A phenylalanine sits on one strand of the RNase H type-1 domain-containing protein from Companilactobacillus, offering its ring to a would-be partner. Around it lie more hydrophobic side chains and a scattering of charges, and this is the surface our 68-residue minibinder is modelled against.

The target sequence: MIKLYTDAGLNSNLNLAATAYVIKYNDQTINRVQPQNPTDNHYLEFLALKLALDELLEHNWNSDILFIHSDSKILTDSIDKKYSKHYQTILDDILKQLTNFPSYFVKHIADKDNRSAHSLVHHELIKLRK

The starting binder: DIEAEFAPIFARAAFGDIETAIDAFEEQFDRFERAMRNRGGDREERRRNRRVFLQFAKDLQARMERRR

Computed backbone of the complex, before any changes:
């Protein structure tokens, strides 16, 4: 099983943004964080997932069940419904990527259960301030 | 027996509790993968079990999609 955790963060006062994801597969853990152009924080949650799926597909890690964990209710609801009033373009990209997996599940989790991805974002935003 | 361990999850999904069934499925799959890793079972047994898991996941996902 492929376990994926995603998060994003925005400090609008300082114009800083970051996306992060944690991939757990075959006893390996991949941690990624990227600075991003500041934009809508909900969009950044979609972007974090899109970038994670980009890396999974680049590694050909798409032959197993994918479990996606996010603390963004907007993201998880949008994938479940295959509809987003404001984010349909990036959602369609994500849905197309997900067709490459034999099966996937999206789970909305509490912030406290997303600590690894949250910590990556938090530390990147601190790093970017300096 | 992988089917016996997952039968309660599919029963729960059949009664319309899809979110709880998905949570239980992830948890049970994780326990199973840890057990197989620690046991060091043969490659063919792991491949067969993975096929059964994948079919259960596809069935569960299809049921979830019908409820939208």
């Amino acid at each position: 099983m492929i376990k994926l955790y995603t998060d994003a963060g925005l400090n609008s006062n300082l114009n800083l943004a970051a996306t992060a994801y944690v991939i757990k597969y075959n006893d390996q853990t991949i941690n990624r964080v990227q600075p991003q152009n500041p934009t809508d924080n909900h969009y950044l949650e979609f972007l974090a997932l899109k970038l994670a799926l980009d890396e999974l597909l680049e590694h050909n890690w798409n032959s197993d069940i994918l479990f996606i964990h996010s603390d963004s209710k907007i993201l998880t609801d949008s994938i479940d419904k295959k509809y987003s009033k404001h984010y349909q373009t990036i959602l369609d990209d994500i849905l197309k990527q997900l067709t490459n997996f034999p099966s996937y599940f999206v789970k909305h989790i509490a912030d406290k259960d997303n600590r690894s991805a949250h910590s990556l974002v938090h530390h990147e935003l601190i790093k970017l301030r300096k | 027996d992988i089917e016996a361990e997952f039968a309660p999850i599919f029963a729960r999904a059949a009664f319309g509790d899809i979110e709880t069934a998905i949570d239980a499925f992830e948890e049970q799959f994780d326990r199973f993968e840890r057990a197989m890793r620690n046991r060091g079972g043969d490659r063919e047994e792991r491949r067969r079990n993975r096929r059964v898991f994948l079919q259960f996941a596809k069935d569960l996902q299809a049921r979830m999609e019908r409820r939208r």

Nothing here was tested at the bench: every structure and every effect on binding is a computed prediction.

That phenylalanine is the target's Phe105, and its hydrophobic neighbours include Ile65 and Phe67. The binder's second and third helices lie across this patch. Each design below mutates the reference, meaning the best binder so far, and is compared with it.

What happens if we change aspartate 23 to valine, glutamate 26 to valine, arginine 37 to asparagine and leucine 54 to methionine? The design scores below the reference, which stays in place. The binder's Asp23 and Glu26 both formed salt bridges with the target's Lys107, and Arg37 paired with the target's Asp27. All of these disappear, as does the hydrogen bond from position 26 to the target's His69. Met54 adds packing on the target's Asp64 and Ile65. The lost charge pairs are a plausible cause, though no single mutation can be blamed.

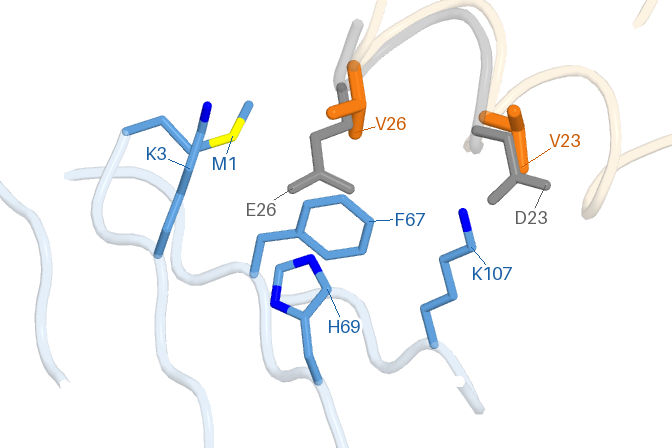
Glutamate 26 to valine and aspartate 23 to valine near the target's Phe67, His69 and Lys107, with old side chains in gray, new ones in orange and target residues in blue. Only one of the repeated predictions is pictured each time, with dashes for its possible hydrogen bonds; only those that persist from model to model count as bonds in the text.

How does phenylalanine 29 to tyrosine fare? It is a predicted gain, and becomes the reference. On the binder's second helix, Phe29 packed against the target's Met1 and Ile65. Tyrosine keeps that packing and adds a hydrogen bond to the target's Asp64. Its hydroxyl probably suits this spot because a hydrophobic surface meets an acidic loop residue here.

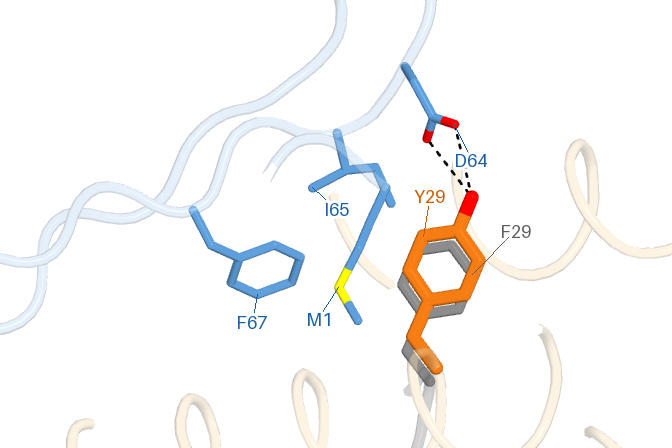
Phenylalanine 29 to tyrosine, with the target's Met1, Asp64, Ile65 and Phe67.

What about alanine 57 to glycine, in the third helix? This outperforms the reference in silico and is carried forward. Ala57 rested on the target's Ile65 and Phe105, which glycine only grazes. Meanwhile the binder's Leu54 shifts from the target's Pro102 onto Asp64 and Ile65, Lys58 settles on Pro102, and Gln61 loses its hydrogen bond to Ser103. Glycine usually destabilizes a helix, but removing the methyl group may let this one sit more comfortably on the target.

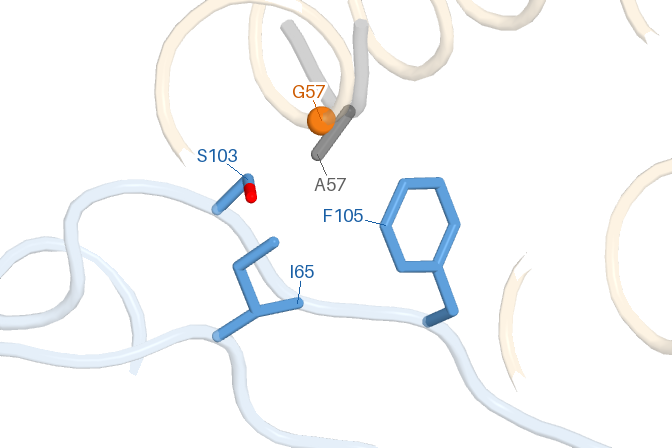
Alanine 57 to glycine, with the target's Ile65, Ser103 and Phe105.

Does lysine 58 to alanine make a difference? The score is essentially unchanged, so Lys58 stays. The lysine lay against the target's Pro102, while alanine hardly reaches it or Ser103. That loop contact seems to contribute little.

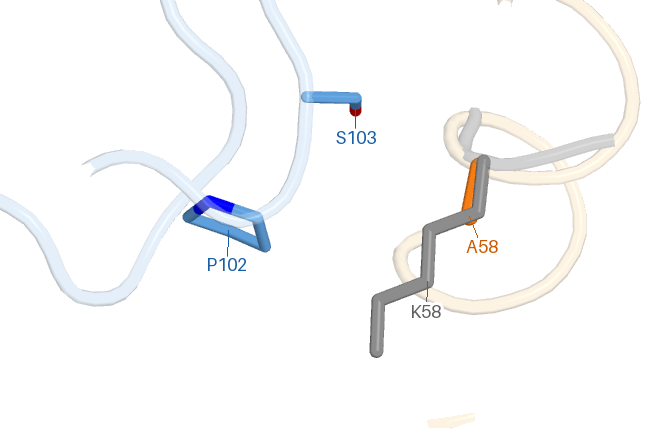
Lysine 58 to alanine, beside the target's Pro102 and Ser103.

What comes of glutamate 26 to aspartate? A large predicted loss follows, and the mutation is dropped. Aspartate keeps the charge, the packing on the target's Phe67 and the hydrogen bond to His69, but its salt bridge goes to Lys3 instead of Lys107. Nearby, the binder's Phe25 comes off the target's Phe67, Ile22 comes off Lys107, and Tyr29 loses its bond to Asp64. The likely lesson is that reach matters as well as charge: a side chain one carbon shorter rearranges contacts along the helix.

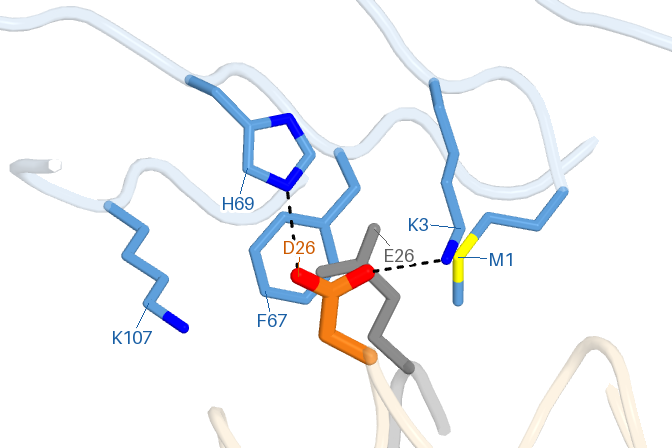
Glutamate 26 to aspartate, among the target's Lys3, Phe67, His69 and Lys107.

And isoleucine 22 to tryptophan? It underperforms in silico and is not kept. Ile22, on the second helix, touched the target's Phe67, Phe105 and Lys107. Tryptophan touches all of them and Val106 too, so missing contacts don't explain the result. Perhaps the bulky ring fits awkwardly on these strands.

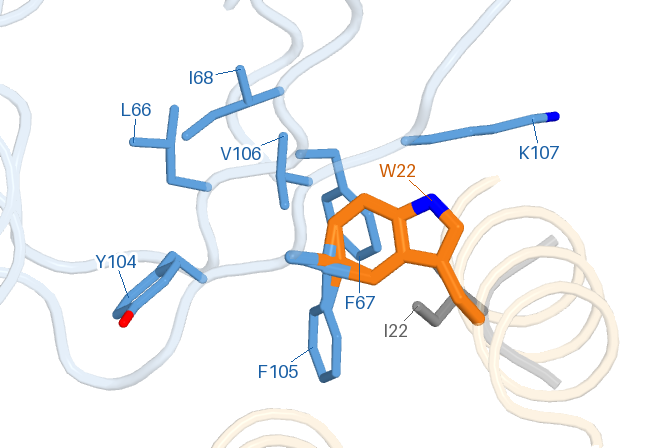
Isoleucine 22 to tryptophan, with target residues including Phe67, Phe105, Val106 and Lys107.

How does the model treat phenylalanine 25 to tyrosine? The design scores below the reference, so Phe25 remains. Both rings pack on the target's Ile65, Phe67 and Phe105, although the binder's Glu33 loses its packing on the target's Met1. Unlike Tyr29, this tyrosine finds no hydrogen bond across the interface. An unpartnered hydroxyl in a greasy patch probably costs something, since it must give up contact with water.

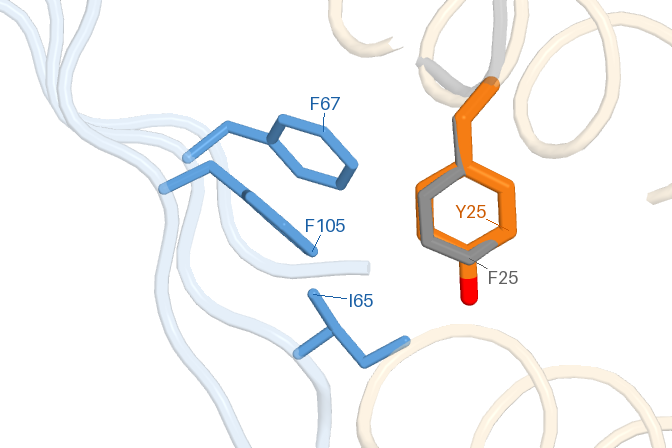
Phenylalanine 25 to tyrosine, against the target's Ile65, Phe67 and Phe105.

What if isoleucine 22 to alanine, glutamate 26 to asparagine, glutamate 33 to glycine and glutamine 61 to glutamate come together? The design scores far below the reference and is discarded. The model cannot place it on the target with confidence, so there are no new contacts to read. Besides the contacts of Ile22 and Glu26, the mutations put at risk Glu33's hydrogen bond to the backbone of the target's Met1 and Gln61's to that of Tyr104. Their separate effects are unknown.

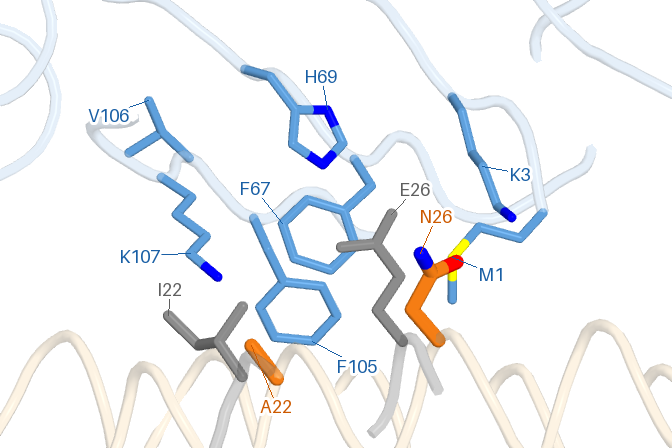
Glutamate 26 to asparagine and isoleucine 22 to alanine, with target residues including Phe67, His69, Phe105 and Lys107.

Where does arginine 68 to glutamine lead? It ties with the reference, which is retained. At the binder's tail, Arg68 packed on the target's Asp80, formed a salt bridge with it and hydrogen-bonded to its backbone. Glutamine keeps only the backbone bond. A salt bridge at a chain end, where fraying is common, may be worth little.

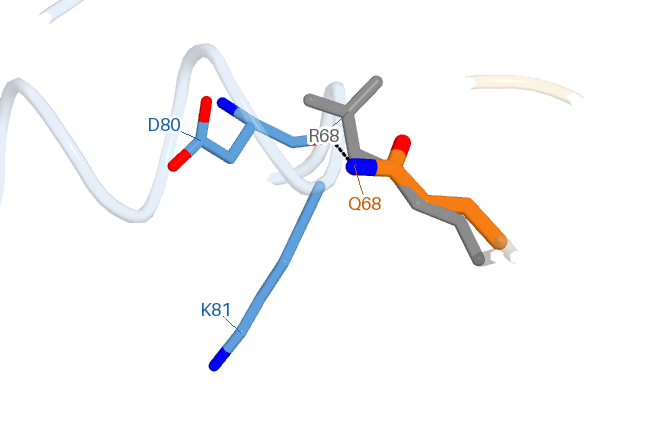
Arginine 68 to glutamine, near the target's Asp80 and Lys81.

What does phenylalanine 53 to isoleucine do? It brings neither a predicted gain nor a loss, and the reference stands. Either side chain on the third helix merely brushes the target's Ile65, so there is apparently little at stake.

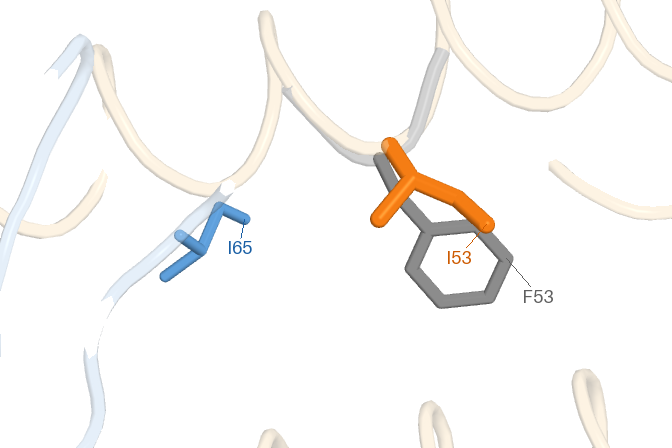
Phenylalanine 53 to isoleucine, beside the target's Ile65.

How about glutamate 19 to alanine? Again the score holds level, and the mutation is set aside. Glu19, on the second helix, had only a glancing contact with the target's Lys73, and alanine has no lasting contact. Opposite charges so loosely associated probably add little.

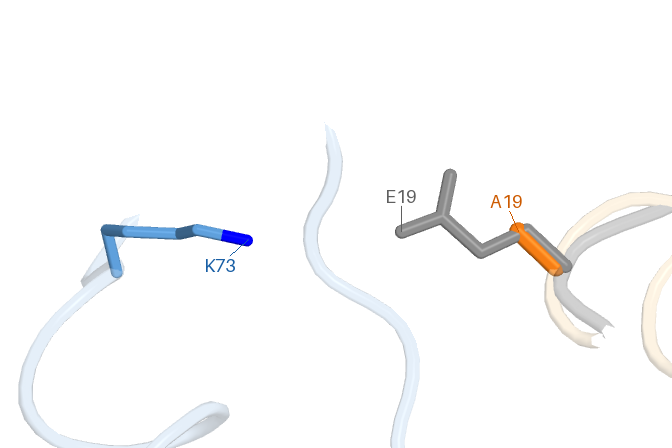
Glutamate 19 to alanine, with the target's Lys73.

What is the effect of isoleucine 22 to threonine? The design scores about the same, leaving Ile22 in the reference. Threonine lets go of the target's Phe67 but still packs on Phe105 and Lys107. Taken with the tryptophan result, this suggests that a compact, branched side chain is enough here.

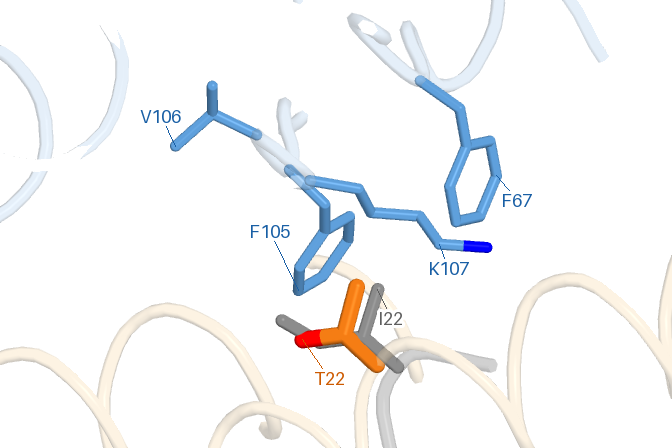
Isoleucine 22 to threonine, with the target's Phe67, Phe105, Val106 and Lys107.

And aspartate 30 to glutamate? In silico it is a draw, so Asp30 stays. Both acids pack on the target's Met1 and pair with Lys3, and the binder's Glu26 now pairs with Lys3 as well. Length seems to matter less here than at position 26, perhaps because the flexible lysine can meet either acid.

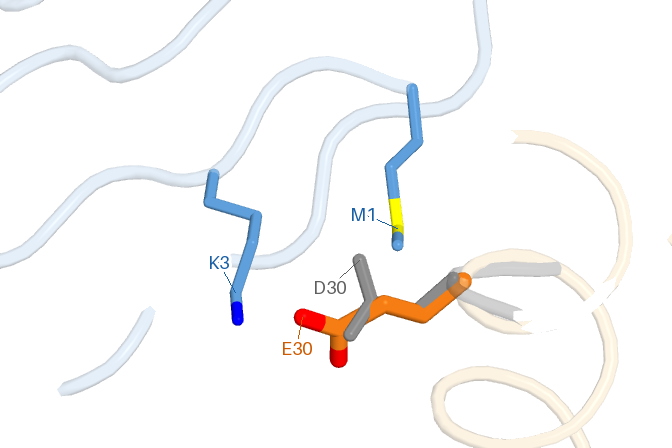
Aspartate 30 to glutamate, with the target's Met1 and Lys3.

What do we get from leucine 54 to phenylalanine, glutamine 61 to tryptophan, methionine 64 to leucine and arginine 68 to phenylalanine? The predicted loss is large, and none is kept. Phe54 adds packing on the target's Pro102, while the binder's Lys58 loses it. Trp61 preserves glutamine's contacts with the target's Ser103, Tyr104 and Phe105, and Leu64 still touches Phe105. Phe68 nearly loses the target's Asp80. These contacts don't account for so large a drop, though the added aromatic bulk may be hard to accommodate.

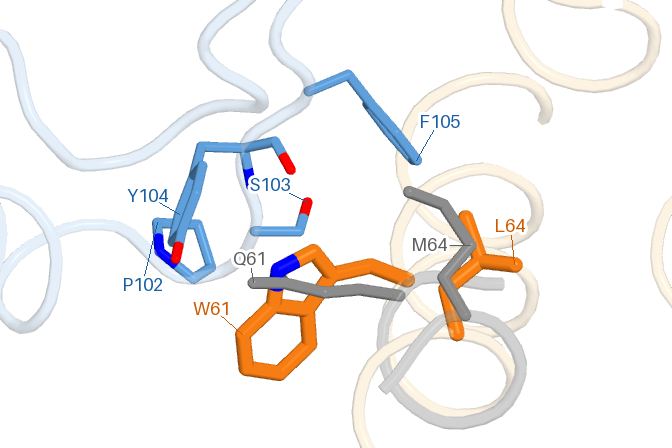
Glutamine 61 to tryptophan and methionine 64 to leucine, along the target's Pro102, Ser103, Tyr104 and Phe105.

What about combining arginine 46 to glutamate, phenylalanine 53 to isoleucine, glutamine 55 to arginine and arginine 68 to glutamine? This design scores above the reference and replaces it, with all four mutations retained. Positions 46 and 55 of the third helix make no stable target contact before or after. Ile53 still only skims the target's Ile65, and Gln68 keeps just a faint contact with Asp80. The binder's Glu26 shifts its packing from the target's Met1 to Lys3, and Met64 leaves Phe105. The interface offers no clear explanation. Since the mutations at 53 and 68 were each neutral alone, the gain may come from the other two or from the combination.

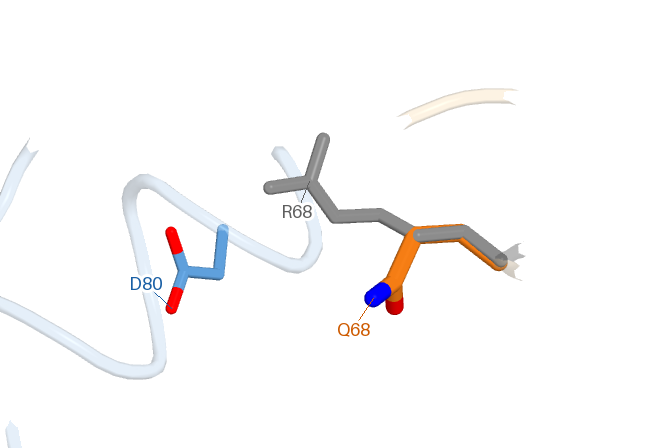
Arginine 68 to glutamine, beside the target's Asp80.

How does glutamate 26 to asparagine do by itself? It underperforms by a wide margin in silico, and Glu26 stays. Asparagine packs on the target's Met1 and Phe67, but loses both the His69 hydrogen bond and the Lys107 salt bridge. The binder's Ile22, Phe25 and Asp30 each lose packing too. As with aspartate, the link to the target's Lys107 is gone, which suggests that it helps hold this helix in place.

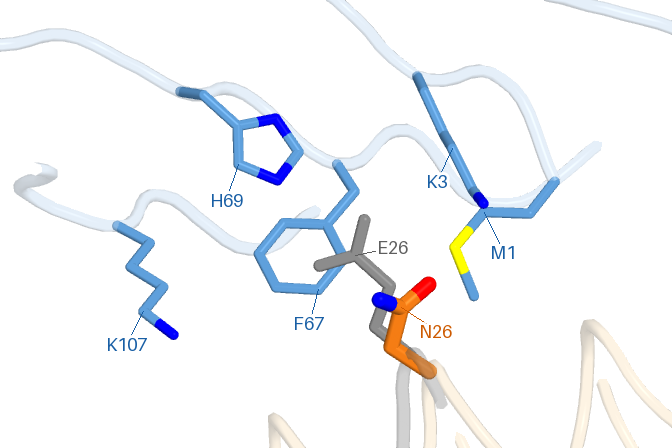
Glutamate 26 to asparagine, among the target's Met1, Lys3, Phe67, His69 and Lys107.

What happens with aspartate 23 to isoleucine, phenylalanine 25 to leucine, glutamate 26 to isoleucine and lysine 58 to histidine? The result is a predicted loss, and the reference is unchanged. Neither isoleucine can pair with the target's Lys107, and Ile26 packs on Met1 and Phe67 without bonding to His69. Leu25 keeps the target's Phe105 but loses Ile65 and Phe67, and His58 scarcely meets Pro102. Both polar contacts and central packing suffer, so the cause may well be shared.

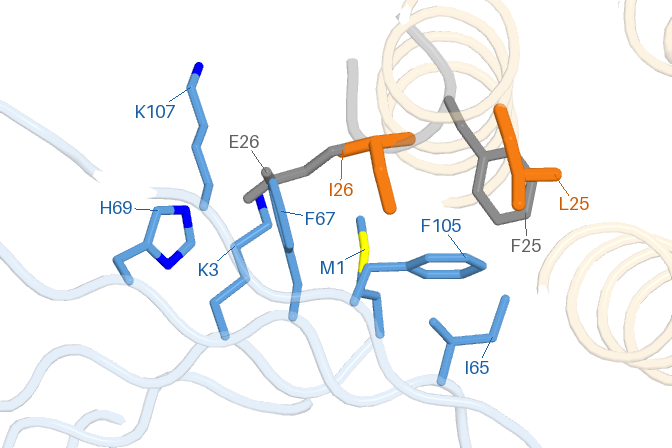
Glutamate 26 to isoleucine and phenylalanine 25 to leucine, with target residues including Ile65, Phe67, His69, Phe105 and Lys107.

The best design overall carries Tyr29, Glu46, Ile53, Arg55, Gly57 and Gln68. It scores far above the starting binder, and its interface is predicted with confidence.

Its sequence: DIEAEFAPIFARAAFGDIETAIDAFEEQYDRFERAMRNRGGDREEERRNRRVILRFGKDLQARMERRQ

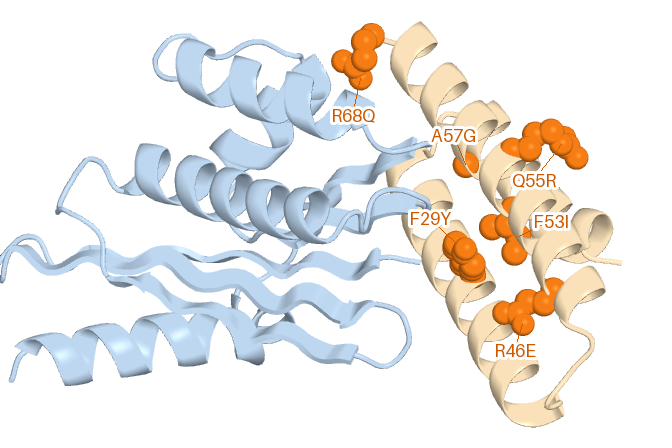
The final complex, with the target in pale blue, the binder in pale orange and the side chains that differ from the start as orange spheres.

So what does this target want? The predictions favor a hydrophobic centre, with the binder's Phe25 on the target's Ile65, Phe67 and Phe105, flanked by a compact side chain at 22 and by Leu60 and Gln61. They favor tyrosine at 29, where it can bond to the target's Asp64, and glycine over alanine at 57. The clearest preference is glutamate at 26, long enough and suitably charged to engage both His69 and Lys107 on the target. Every design that replaced it scored lower. The best design also keeps acids at 23 and 30 facing the target's Lys107 and Lys3, and either acid serves at 30.

Binder positions 19, 53, 58 and 68 tolerate the single mutations tried. The predictions argue against shortening or neutralizing Glu26, adding a hydroxyl at 25 and putting tryptophan at 22, and, less certainly, against loading the third helix and tail with large aromatic rings.